Designing a minibinder against CheW

The target is chemotaxis protein CheW from a Deltaproteobacteria bacterium.

Target sequence: MEQINAVNALTQQFTVTADTQQYLTFTLGNEEYGVPILTVQEIKGYIPATPIPHTPAYINGVMDLRGVIMPVIDLRVKFGMPSAEYDQFTVIIVVKVKNKMLGLVVDAVSDVLSVKSGELQATPEFGGQVDTRFIQGLAKAGDKLVVLLDLDRVLSEEEFTTVSAVAELEAASA

Starting binder sequence: QNLDFEDMEPVYEDDDYTIFLFMFVKDGYRSFLFKLKDNKDDYDGVEFFFFKFKVEDEEIEELIDELIELILEEVNQ

Predicted starting complex, target first:
């Protein structure tokens, strides 16, 4: 059994994380997006959310994760992308932003990206397909551009509170 | 078939730490994203470890066990 690869991988990971901010990256269509890895609570295979009537189309519904009811958001729909077919790579990335727990439906997890502060572009007008309000910045990963999301702006506190309150009432009446 | 969708169950657990694994394959590489939770920290006792290896015909479970041991050695000092 060869342990050199495991030791080398761990050593690389620690060296990179000492000076950089890390993002979990994922795909939506042909584009790459990222969220700060420290906001990530869990990554789950896609499971259908419990639908809630009269919510915007990008709210798939809610899920119950060990007693915590949270909205599940389809990021393709939120960003105005073509409808997605879910497959075995589709995941829900559970994130916590301030006091909000959210499930984010994405096409596939892609990588972990380390970004040095000097490499983060603060000019969000470059994110032409996505509303710039949702963009923290841009980073390069090799020859591709990764759009780093501002999760606090993806779902407002009012939207979160409303969806969560309705979900609690719907669960109690079942 | 996909191993990474059972993240409700830990791959390692003791009194001090619980470790979860999300594993995926992309572009010929197998990636291992571990979440280590410090069971004694009520707030933000969470740390992530990421490993990436070229896909080969190997026993993945042996590799996972080796990576868990390496993580635990790193955090236990």

All structures and outcomes here are computed, and no experiment backs any statement about binding.

1. What does F24->T do to the starting design, the first parent? It underperforms in silico. In the parent, F24 on the binder's second strand lies against target V109 and S110, whereas the variant cannot be placed reliably on the target. Threonine is probably too small to cover the surface that the ring does. The parent stays.

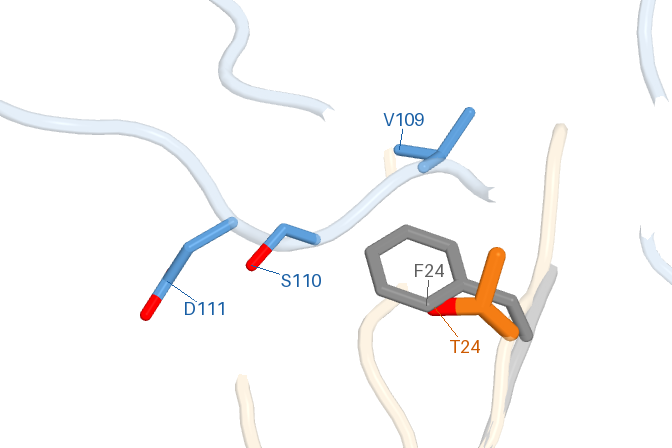
F24->T is laid onto the parent's pose near target V109, S110 and D111, with the old side chain gray, the new one orange and target residues blue. These views use one predicted model apiece and draw its polar contacts as dashes; only those that persist from model to model count as bonds in the text.

2. How does F51->E + E74->W fare? The pair is predicted to be strongly deleterious and is dropped. Binder F51, on the fourth strand, rests on target A9 and L10, and E74, on the binder's helix, meets target F14. The variant has no dependable pose. A charge facing that nonpolar target helix is a plausible cause, though the bulky tryptophan may share the blame.

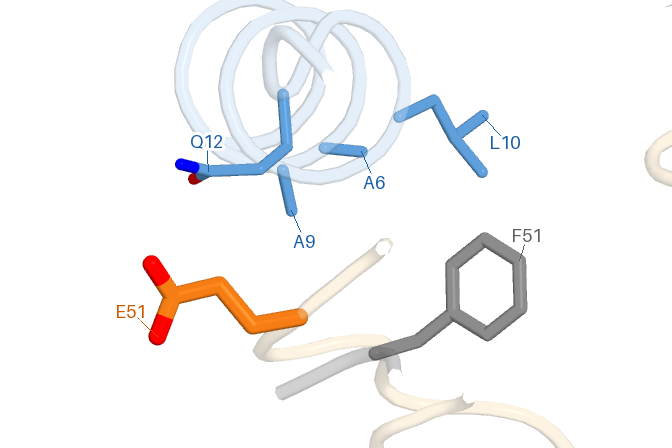
F51->E is shown with target A6, A9 and L10.

3. What comes of L33->Y + F48->Y + L67->P? This design badly underperforms in silico, with no trustworthy placement on the target. In the parent, strand residues L33 and F48 both touch target I37, and helix residue L67 touches target A6. Proline could break the helix, and the tyrosines bring hydroxyls to a greasy patch, but these effects cannot be separated.

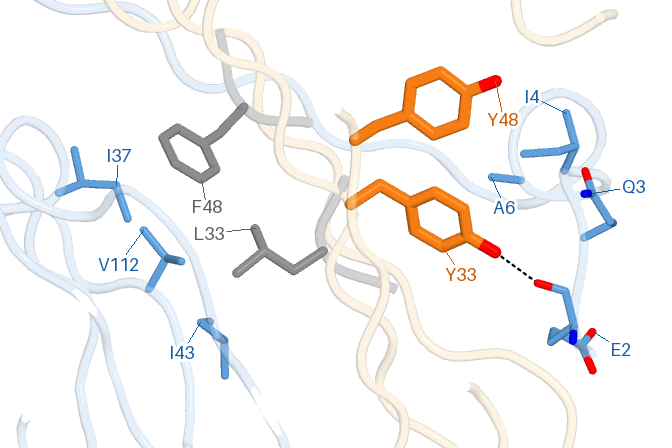
L33->Y and F48->Y are shown with target I37, I43 and V112.

4. What about N2->Q + F22->L + E66->K? The predicted effect is severely deleterious, and the binding mode is again uncertain. In the parent, N2 has no lasting target contact and E66 only grazes target E2 and Q3, while second-strand F22 sits against target I43 and V109. That makes the lost ring the natural suspect, although no design tests leucine alone.

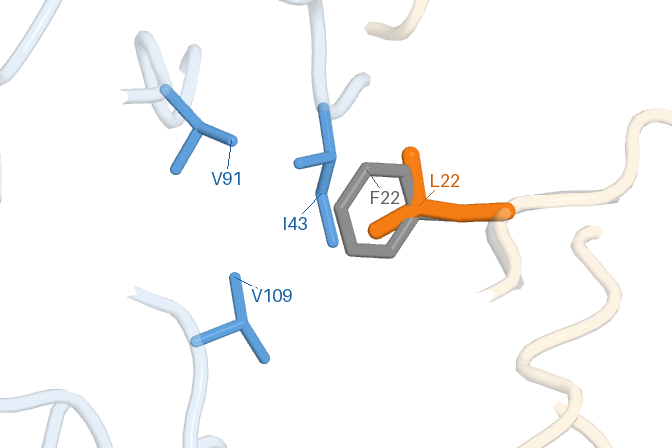
F22->L is laid onto the parent's pose near target I43, V91 and V109.

5. How does F49->V compare with the parent? It outperforms it in silico and becomes the new parent. This fourth-strand position trades contact with target F14 for target L10, and the pose shifts. In the binder's opening loop, D7 gains a hydrogen bond to the backbone of target G45, while M8 leaves target R66 to lie against I43 and form a backbone-to-backbone hydrogen bond with it. The smaller side chain, well suited to a strand, may let the binder seat itself better.

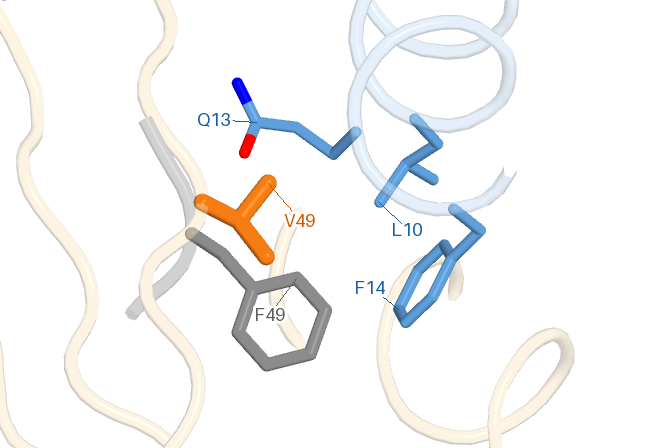
F49->V is shown with target L10, Q13 and F14.

6. What happens with L33->R + L67->I? The design falls far short of the parent in silico, and its pose is unresolved. Binder L33 normally contacts target I37, while L67 by now only brushes target A6. Arginine's charge is probably a poor match for the hydrophobic surface around I37, though isoleucine could also disturb the binder's helix.

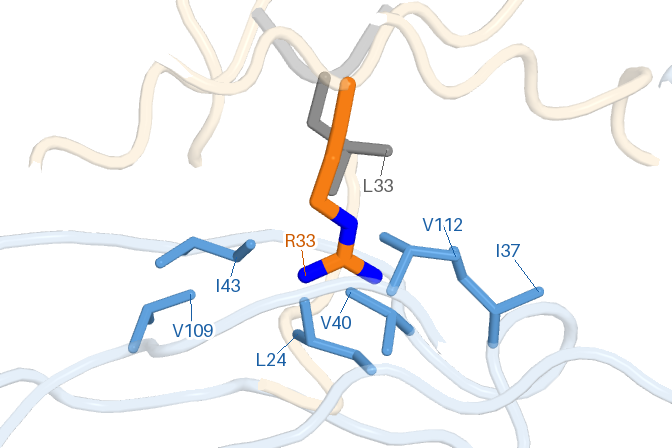
L33->R is laid onto the parent's pose near target I37, I43 and V112.

7. What does F22->Y change? The swap is predicted to be deleterious and is not kept. Where phenylalanine touches target I43 and V109, tyrosine touches E42 and I43. The binder's loop also loses ground, as F5 parts from target F89, and D7 gives up both its contact with target K44 and its hydrogen bond to G45. The added hydroxyl may be hard to accommodate without disturbing that loop.

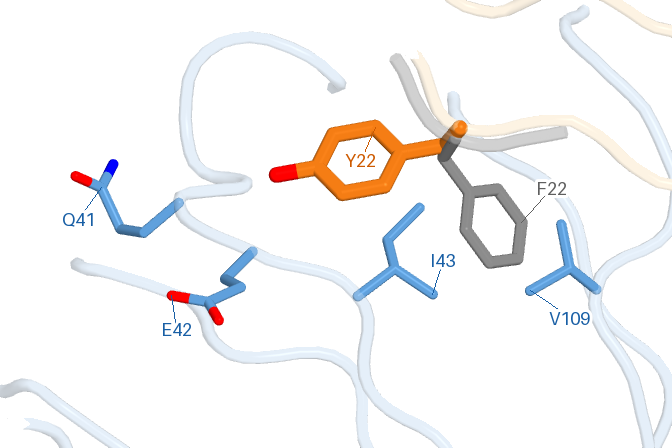
F22->Y is shown with target E42, I43 and V109.

8. How does E6->R + F24->W + F50->H perform? The set is predicted to be beneficial, and all three swaps carry forward. Binder W24 keeps target V109 and S110, extends to D111 and hydrogen-bonds to the S110 backbone. Binder H50 retains target V112 but loses D111, and loop position 6 makes no stable contact before or after. Tryptophan's broad ring and hydrogen-bond donor suit this strand surface, though its contribution is not isolated.

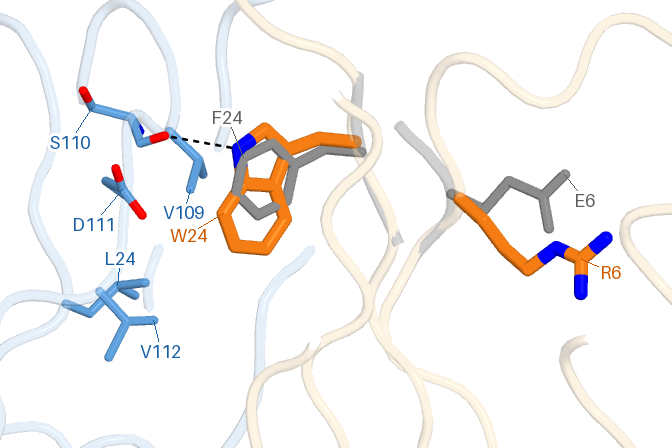
F24->W and E6->R are shown with target V109, S110 and D111.

9. What is the effect of L33->Y + F48->V? The pair underperforms in silico, so the parent stands. Binder Y33 reaches past target I37 to L24, I43 and V112. Binder V48, however, keeps only I37, losing F48's contacts with target L38 and V40 and its backbone hydrogen bond to Q13. Binder M8 also comes off target I43, and F22 off target V109. The wider reach at 33 apparently does not offset these losses.

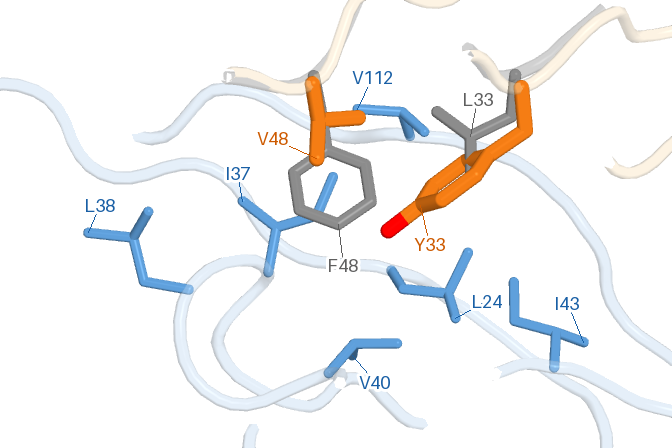
L33->Y and F48->V are shown with target I37, L38, V40 and V112.

10. Where does E74->I leave the design? About level: the swap is predicted to be neutral and is not adopted. Both side chains lie against target L10 and F14, so this helix position seems not to need its charge. A backbone hydrogen bond to target Q13 passes from binder F48 to H50, binder L70 gains target A6, and binder F53 loses target E2.

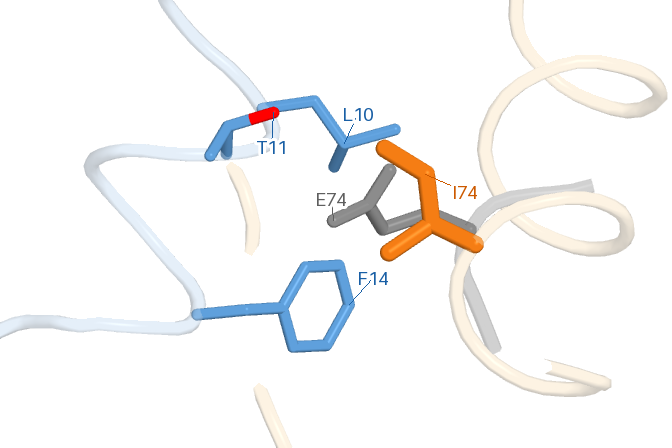
E74->I is shown with target L10 and F14.

11. What does F53->Y bring? It performs much like the parent in silico, and phenylalanine stays. The fourth-strand ring moves its contact from target E2 to A6. Near the start of the target's first helix, there is probably room for a hydroxyl but little to gain from one.

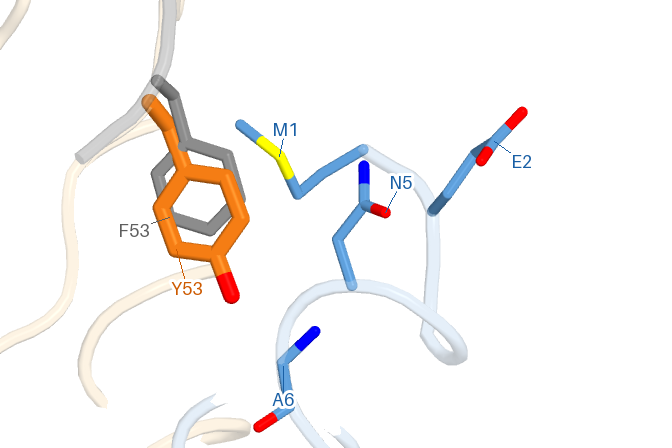
F53->Y is shown with target E2 and A6.

12. How does L33->W + V46->T turn out? It is predicted to be highly deleterious. Binder W33 adds target V40, I43 and V112 to I37, while position 46 only skims target L38 either way. Meanwhile binder W24 loses target D111, and F48 loses target L38 and its backbone hydrogen bond to Q13. The large ring may crowd out its neighbours, although an effect of threonine is not excluded.

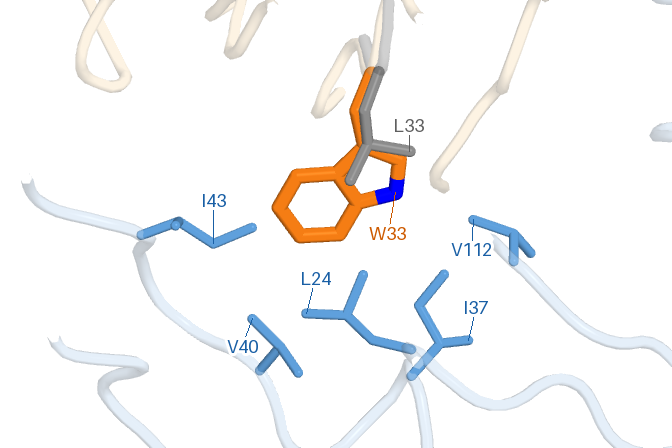
L33->W is shown with target I37, V40, I43 and V112.

13. What follows from L3->Y + F22->M? This design outperforms the parent in silico and replaces it. Binder L3 has no regular partner, but Y3 settles against target G45, F89 and V91. Nearby, binder N2 gains target F89 and F5 gains I43 and K44, while M8 loses its contact and backbone hydrogen bond with target I43. Binder M22 exchanges target V109 for E42 and keeps I43. Since Y22 makes that same exchange and underperforms, a better anchored loop is the likelier explanation, though neither swap is tested alone.

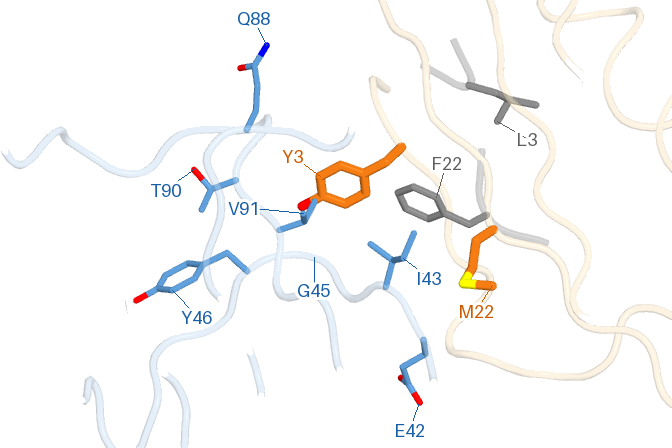
F22->M and L3->Y are shown with target E42, I43, G45 and V91.

14. How does K35->R fare? It underperforms by a wide margin in silico. On the binder's third strand, K35 hydrogen-bonds to the backbone of target Q41, whereas arginine only grazes V40 and Q41. Binder V49 also loses target L10, although Y3 gains contact with target V109 and a hydrogen bond to its backbone. The charge is unchanged, so lysine's length and compact tip probably matter.

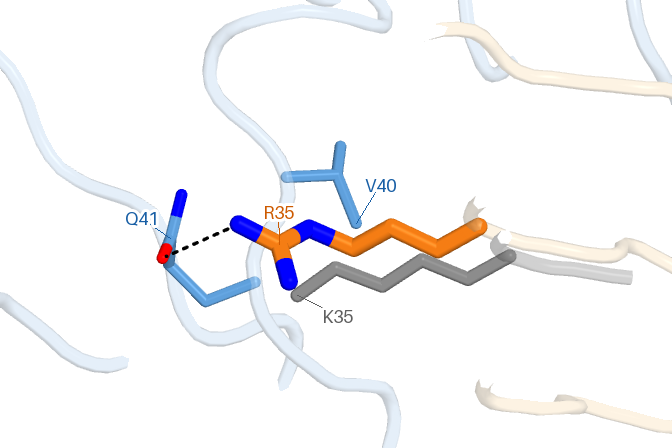
K35->R is shown with target V40 and Q41.

15. What results from M8->P + L33->I + F53->N? A large deleterious effect is predicted. Binder position 8 leaves target E42 for a faint touch on R66, position 33 moves from target I37 to V112, and N53 still meets target E2. Binder W24 loses target L24, and binder D7 comes close to target E42, where like charges may repel. New hydrogen bonds from binder Y3 to the target F89 backbone and binder K26 to target S110 do not compensate. No one swap can be singled out.

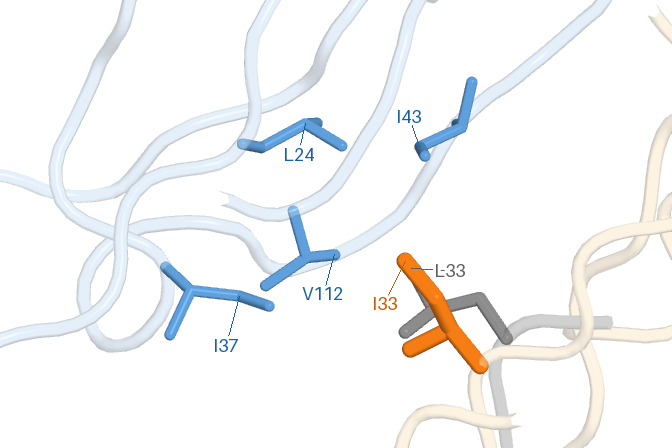
L33->I is shown with target I37 and V112.

16. What does E66->D do? The prediction is neutral, and the parent is retained. Neither acid on the binder's helix holds a contact with the target, which fits the outcome. Binder K26 gains a hydrogen bond to target S110, with no evident benefit.

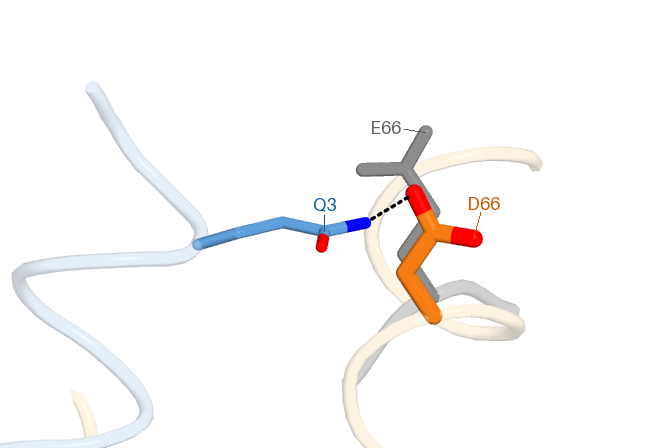
E66->D is shown with target Q3.

Design 13 is the best overall, carrying L3->Y + E6->R + F22->M + F24->W + F49->V + F50->H. It far outperforms the starting design in silico, and its interface is predicted with confidence.

Final binder sequence: QNYDFRDMEPVYEDDDYTIFLMMWVKDGYRSFLFKLKDNKDDYDGVEFVHFKFKVEDEEIEELIDELIELILEEVNQ

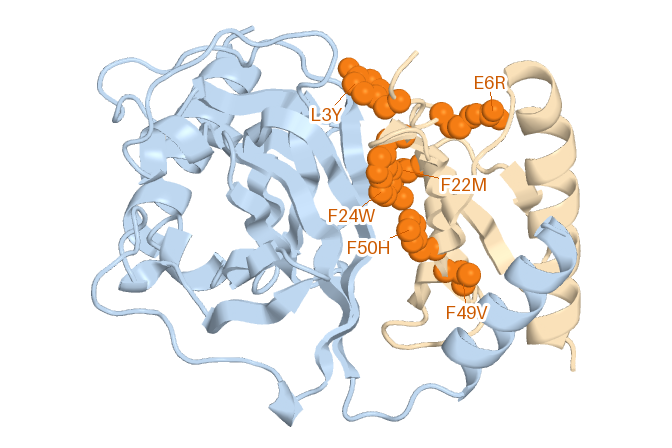
The final complex shows the target in pale blue and the binder in pale orange, with side chains that differ from the start as orange spheres.

The predictions favor a largely hydrophobic binder sheet with a few well placed polar groups. Binder position 24 suits a large aromatic over target V109 to D111, with tryptophan also bonding to the S110 backbone. Lysine is favored at 35 for the target Q41 backbone, while binder K52 forms a salt bridge with target D111. Binder L33 and F48 cover target I37, and a small V49 beside an aromatic F51 fits the target helix around L10. In the best design, aromatic Y3 and F5 hold the binder's loop against target G45 and V91, with flexible M22 on target I43.

The predictions argue against threonine at binder position 24, tyrosine at 22 and arginine at 35. Charge at 51, proline at 8 or 67, and any replacement of L33 also look risky, though each appears only alongside other swaps. Tyrosine at 53, aspartate at 66 and isoleucine at 74 are tolerated in silico but offer no clear gain.